# Side-chain changes in a minibinder against a fungal D-lactate dehydratase

This site on D-lactate dehydratase from Agaricomycetes asks a binder to satisfy several kinds of chemistry at once. It combines nonpolar side chains, an exposed strand edge and loops carrying charges and free backbone groups. A 68-residue minibinder met it with three helices and a strand.

The structures and binding effects described here are computational predictions, not measurements. Each round tested a change to the binder against the baseline, the best design up to that point.

Target sequence, possibly one domain of the enzyme: MFPRALIFIANGTEEMEFTITYDTLVRAGISCTSAFVPDKEGGPSQTSEGEGYVATCSRGVRITADTGLQSVKNDQYQDYDVVVVPGGAKGRNYLN

Starting binder: DESLERMIKYAKEKGKIDSKDDEGDEEKIKESMEELVKYLSERLKGEDDQELLELFERTIFIVIRVSN

This is the structural model for those sequences.
Amino acid sequence: MFPRALIFIANGTEEMEFTITYDTLVRAGISCTSAFVPDKEGGPSQTSEGEGYVATCSRGVRITADTGLQSVKNDQYQDYDVVVVPGGAKGRNYLN
Amino acid sequence: DESLERMIKYAKEKGKIDSKDDEGDEEKIKESMEELVKYLSERLKGEDDQELLELFERTIFIVIRVSN
Repeated sequence: MFPRALIFIANGTEEMEFTITYDTLVRAGISCTSAFVPDKEGGPSQTSEGEGYVATCSRGVRITADTGLQSVKNDQYQDYDVVVVPGGAKGRNYLN
Repeated sequence: DESLERMIKYAKEKGKIDSKDDEGDEEKIKESMEELVKYLSERLKGEDDQELLELFERTIFIVIRVSN
């Protein structure tokens, strides 16, 4: 049973793989939260222009995440049932 | 590709995976993906949903079921 999913996104994420993942989970009735992972650990989750959690994906699509990594790490009351990293071929190579 | 490695690190942390055994981590990830795909296939019955599920299965990513 997977009522709640956490999906990470970062600069350089493959936008099609993120979107396929998110869309599929939502169609199945899963409540999805996307979280932006900054380029450096502890880095800012927002820009000075108030853009918030915007990931610039590998082909230039900009996607605004629902929240940031630090909020997810600090929010001990927000439980998820599954955590997903969209990784495509790069994710497969990591598992080799 | 530091961003991917960091996302994987944080996913393992949030999924409460014990990182003492790399083979155990890989098996948990594989099992998590299999369980998620089974769950999705039971709920996605429309023709358009099936096409999307096929793309999902061919999309390679890391899935970690959060342990209870």

## 1. M to L at position 7

Binder M7, in helix 1, lay against target F8, I9, A10, V37 and V85. Predicted affinity after the change was essentially unchanged, so methionine stayed. Leucine kept target A10, V37 and V85, suggesting that partial coverage of this nonpolar patch was enough.

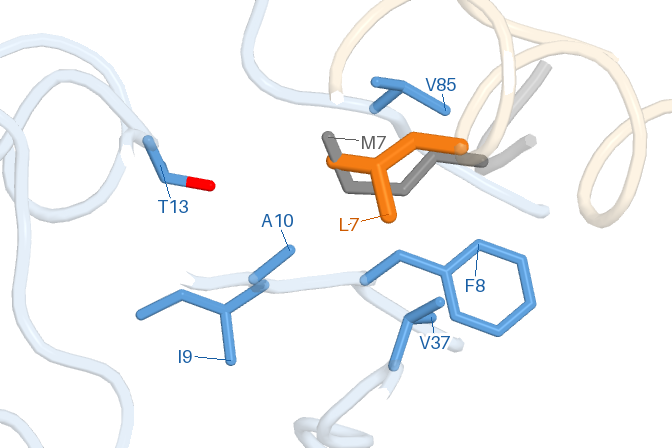
M to L at position 7 near target F8, A10, V37 and V85, with the old side chain gray, the new one orange and target residues blue. Each close-up shows one of several predicted models, with close polar atoms joined by dashes; a bond that most other predictions lack is treated as absent in the text.

## 2. I to V at position 60

Binder I60, in the loop before the strand, touched target G88 and R92 and made a backbone hydrogen bond with G88. Under valine, computed affinity hardly moved. The shorter side chain only grazed the target, but binder T59 and F61 gained backbone bonds to target G87 and V85, which may have compensated.

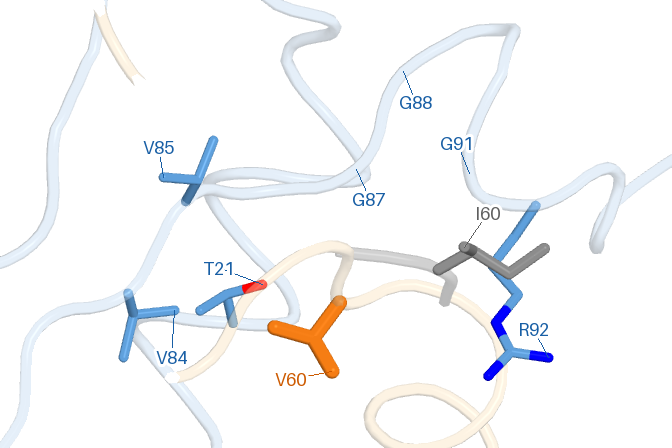
I to V at position 60 near target G87, G88 and R92.

## 3. Y to N at position 10

Binder Y10, in helix 1, contacted target F8, V37 and L69. With asparagine engineered in, the binder was predicted to be much the same partner. N10 still reached target F8 and L69, so the ring and its V37 contact appeared dispensable.

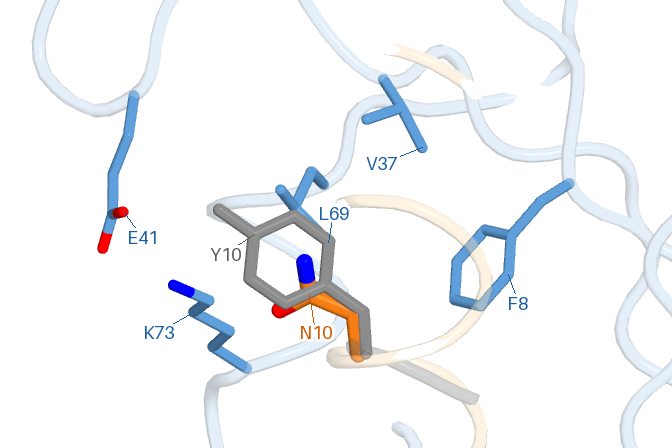
Y to N at position 10 near target F8, V37 and L69.

## 4. Y to H at position 10

The same tyrosine, against target F8, V37 and L69, became histidine. The binder was expected to hold the target about as before, and tyrosine remained. Histidine kept the same partners as asparagine, again suggesting room for smaller polar residues.

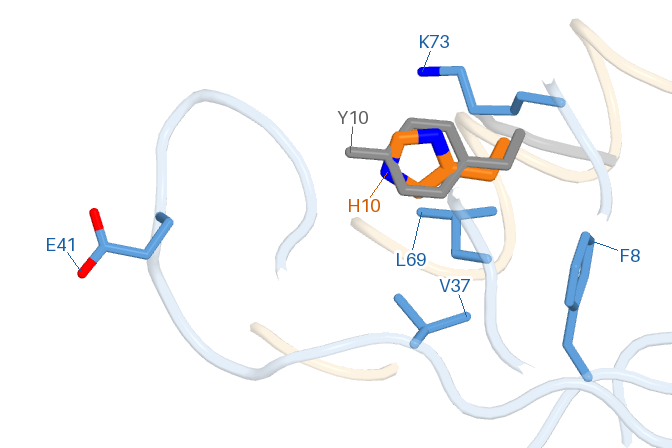
Y to H at position 10 near target F8, V37 and L69.

## 5. L to E at position 40

Binder L40, in helix 2, rested on T24 and L25 of a target helix. The variant's predicted binding underperformed the baseline, and it was dropped. Glutamate lost those contacts and touched only target A28. A carboxylate is costly to strip of water, which probably made it a poor match for this largely nonpolar face.

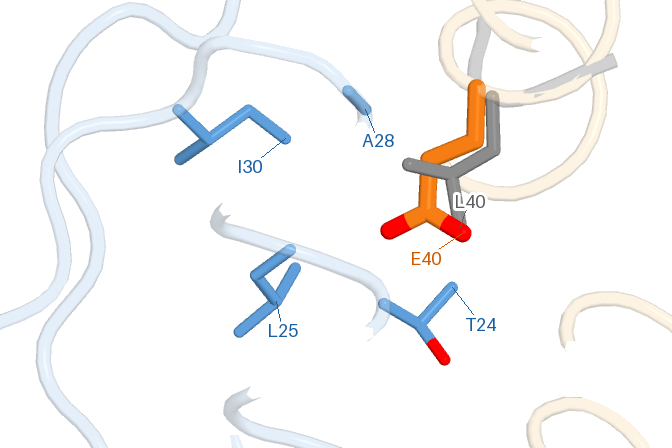
L to E at position 40 near target T24, L25 and A28.

## 6. E to L at position 35

Binder E35, in helix 2, only brushed target F2. Modelled affinity after the change was about level, and glutamate was kept. Leucine settled against target F2, but binder L36 and Y39 already touched that residue, perhaps leaving little to gain.

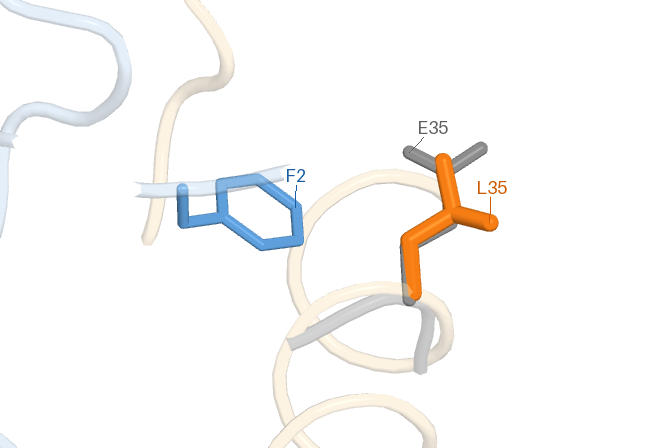
E to L at position 35 beside target F2.

## 7. F to Y at position 56

Binder F56, in helix 3, covered target T21, T24 and L25. Under tyrosine, predicted affinity did not shift appreciably. The ring stayed on both threonines but lost target L25, and the added hydroxyl brought no evident benefit.

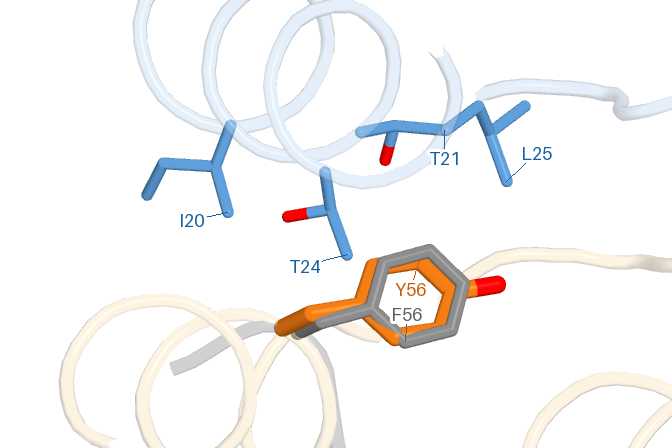
F to Y at position 56 near target T21, T24 and L25.

## 8. A to Y at position 11

Binder A11, in helix 1, sat against target F8. With tyrosine built in, the binder was predicted to be a looser partner. Y11 reached target L6, F8 and V83, but binder R6 lost its hydrogen bonds to the backbone of target P38 and D39, while gaining a salt bridge to target E41. The bulky ring may have displaced the helix.

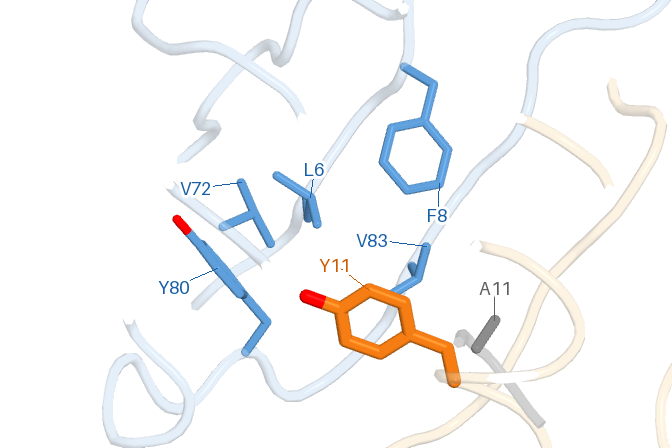
A to Y at position 11 near target L6, F8 and V83, with the old binder laid onto the new pose.

## 9. A to D at position 11

The same alanine, next to target F8, became aspartate. The binder was expected to hold the target less avidly, so alanine stayed. D11 made no lasting contact, and binder Y10 came away from target F8. Together with round 8, this suggested a snug nonpolar spot suited to neither bulk nor charge.

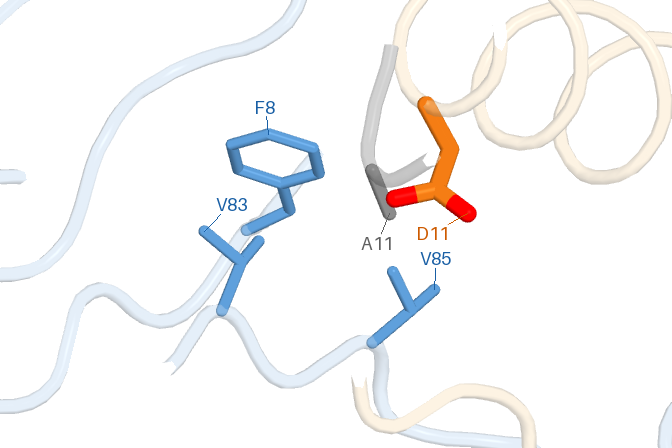
A to D at position 11 near target F8, V83 and V85.

## 10. L to R at position 4

Binder L4, early in helix 1, leaned on target K90. The variant's predicted binding outperformed the baseline, and arginine was carried forward. R4 hydrogen-bonded to the backbone of target G87, while binder S3 and I8 gained contacts with target V37 and V85. Binder K14 left target Y80 and V83. Arginine can donate hydrogen bonds to exposed loop carbonyls, as leucine's side chain cannot, which probably helped anchor the helix.

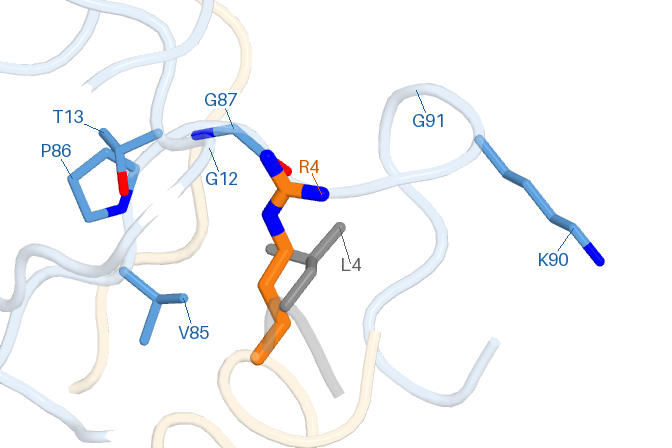
L to R at position 4 near target P86, G87 and K90.

## 11. E to T at position 2

Binder E2, in the N-terminal loop, made only glancing contact with target D39. Computed affinity after the change improved, and threonine joined R4 in the baseline. T2 had no stable contact, although binder I60 gained one with target G87. The contacts hardly explained the result; removing a negative charge near target D39 may have eased repulsion.

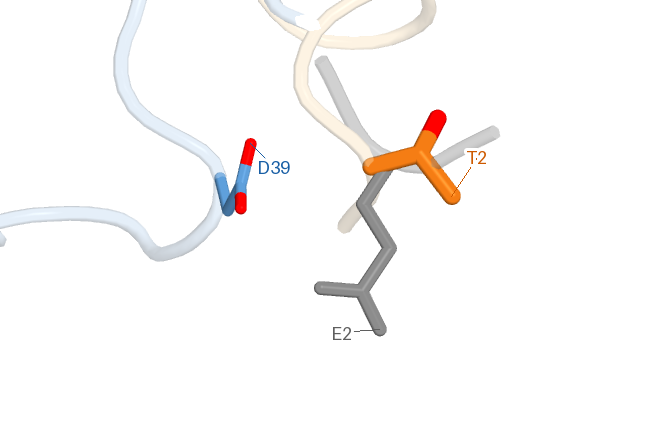
E to T at position 2 beside target D39.

## 12. K to I at position 14

Binder K14, in helix 1, had no persistent target contact in this baseline. Under isoleucine, predicted affinity moved downward, so lysine stayed. I14 reached target F8, Y77 and V83, but binder R4 lost a hydrogen bond to the backbone of target P86, and binder S3 left target V37. The new packing may have come at the expense of the helix's other end.

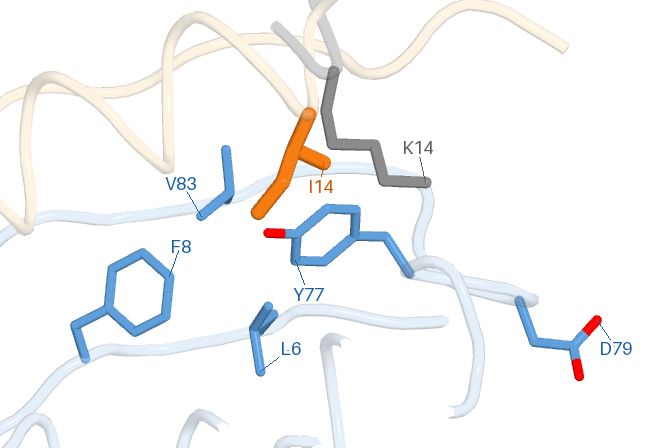
K to I at position 14 near target F8, Y77 and V83.

## 13. R to S at position 4

Binder R4 lay along target V85, G87 and G88 and hydrogen-bonded to the backbone of P86 and G87. With serine in its place, the binder was predicted to be a looser partner, and arginine was retained. S4 held no contact, and binder S3 and I8 lost those gained in round 10. The position seemed to need both reach and hydrogen-bond donors: leucine lacked the donors and serine the reach.

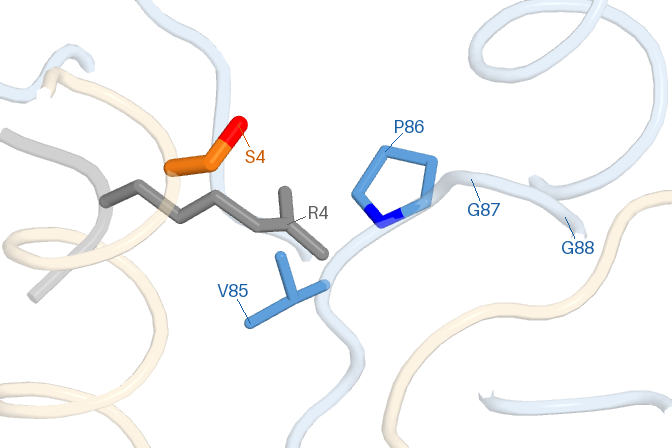
R to S at position 4 near target V85, P86, G87 and G88.

## 14. T to V at position 59

Binder T59, in the loop after helix 3, touched target E17. With valine, the binder was expected to bind much as before. The similarly shaped side chain kept target E17 and added I20, so the hydroxyl appeared unimportant.

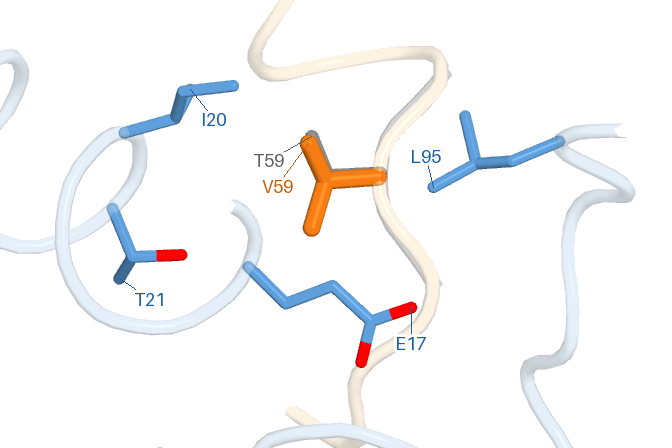
T to V at position 59 near target E17 and I20.

## 15. I to L at position 60

Binder I60 now contacted target G87 and G88, with a backbone hydrogen bond to G87. The variant's computed binding paralleled the baseline. Leucine kept that bond and turned to target Y94. As with valine, the exact aliphatic shape seemed to matter little.

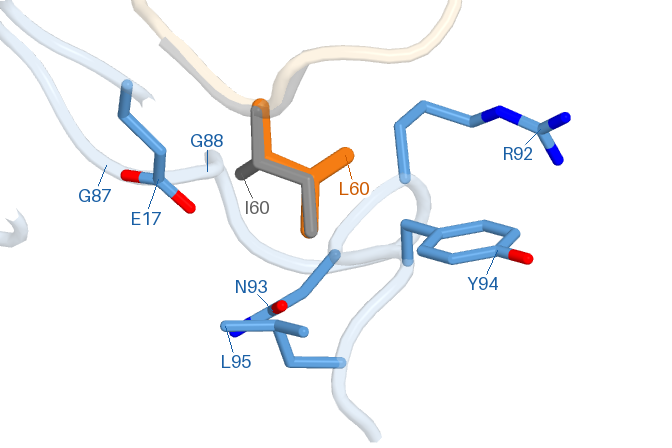
I to L at position 60 near target G87, G88 and Y94.

## 16. Y to F at position 39

Binder Y39, in helix 2, nestled against target M1, F2 and I30. Predicted affinity after the change was about the same. Phenylalanine preserved these contacts, implying that the ring made them without help from the hydroxyl.

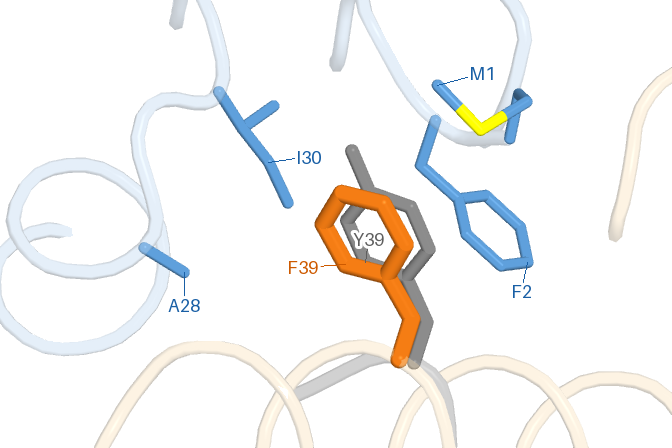
Y to F at position 39 near target M1, F2 and I30.

## 17. E to K at position 57

Binder E57, in helix 3, had no consistent target contact. Under lysine, modelled affinity barely moved. K57 touched target L95 and made a backbone hydrogen bond to target N93. Binder L36 meanwhile lost target L25, so gains and losses may have cancelled.

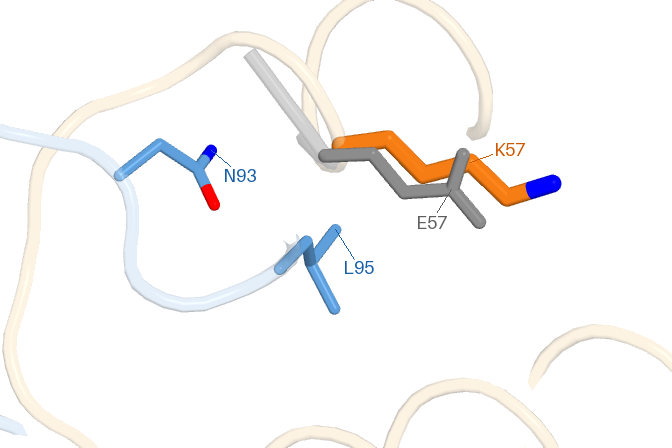
E to K at position 57 near target N93 and L95.

## 18. N to S at position 68

Binder N68, the last residue of the chain, did not engage the target steadily. With serine, the binder was predicted to be an equivalent partner. S68 was just as detached, consistent with an end exposed to solvent.

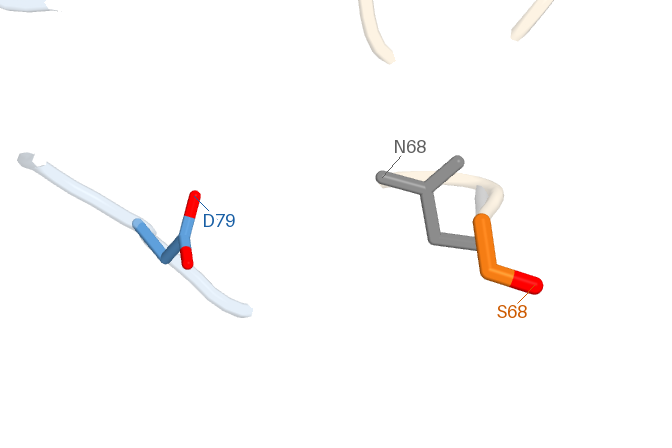
N to S at position 68 near target D79.

## 19. F to I at position 56

Binder F56 still covered target T21, T24 and L25. With isoleucine, the binder was expected to hold the target about as well, and phenylalanine stayed. Like tyrosine, isoleucine kept the threonines and lost target L25, suggesting that nonpolar bulk served here without an aromatic ring.

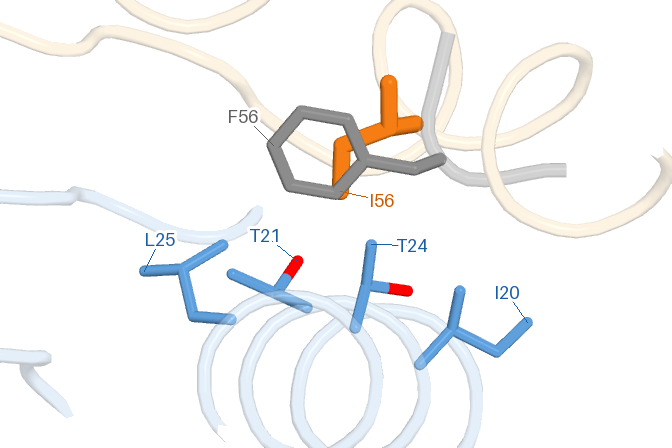
F to I at position 56 near target T21, T24 and L25.

## What the target wants from a binder

The best design came from round 11 and carried L to R at position 4 and E to T at position 2. Its predicted binding was far better than the start's, with a confidently modelled interface.

Final binder: DTSRERMIKYAKEKGKIDSKDDEGDEEKIKESMEELVKYLSERLKGEDDQELLELFERTIFIVIRVSN

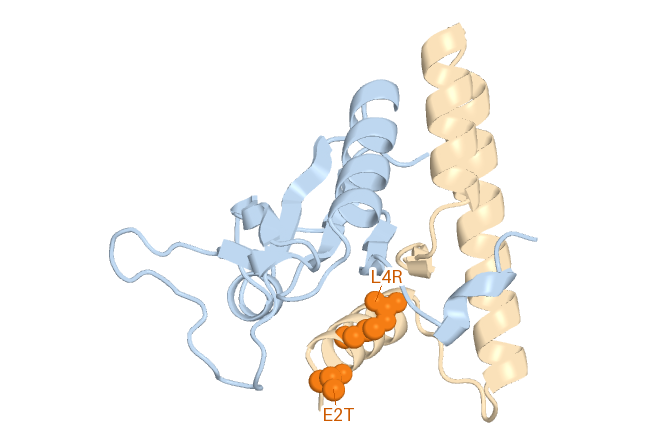
The final complex, with the target pale blue, the binder pale orange and the side chains that differ from the start as orange spheres.

In helix 1, the predictions favored arginine at binder position 4, bonding to the backbone of target P86 and G87, and threonine over glutamate at position 2, near target D39. They favored small, nonpolar alanine at position 11, while methionine or leucine served at position 7.

Against the target helix bearing T21, T24 and L25, they favored leucine over glutamate at binder position 40 and accepted F, Y or I at position 56. Either aromatic residue tried at position 39 covered target M1, F2 and I30. Binder positions 10, 35, 57, 59, 60 and 68 tolerated the alternatives tried.

Binder I62, I64 and V66 paired through their backbones with target V85, V83 and D81, and binder D49 formed a salt bridge with target R27. These features appeared in both the starting and final models but were never tested directly.

The predictions argued against acidic residues at binder positions 11 and 40, a short side chain at position 4, and added packing from tyrosine at 11 or isoleucine at 14, each of which coincided with lost hydrogen bonds near the start of helix 1.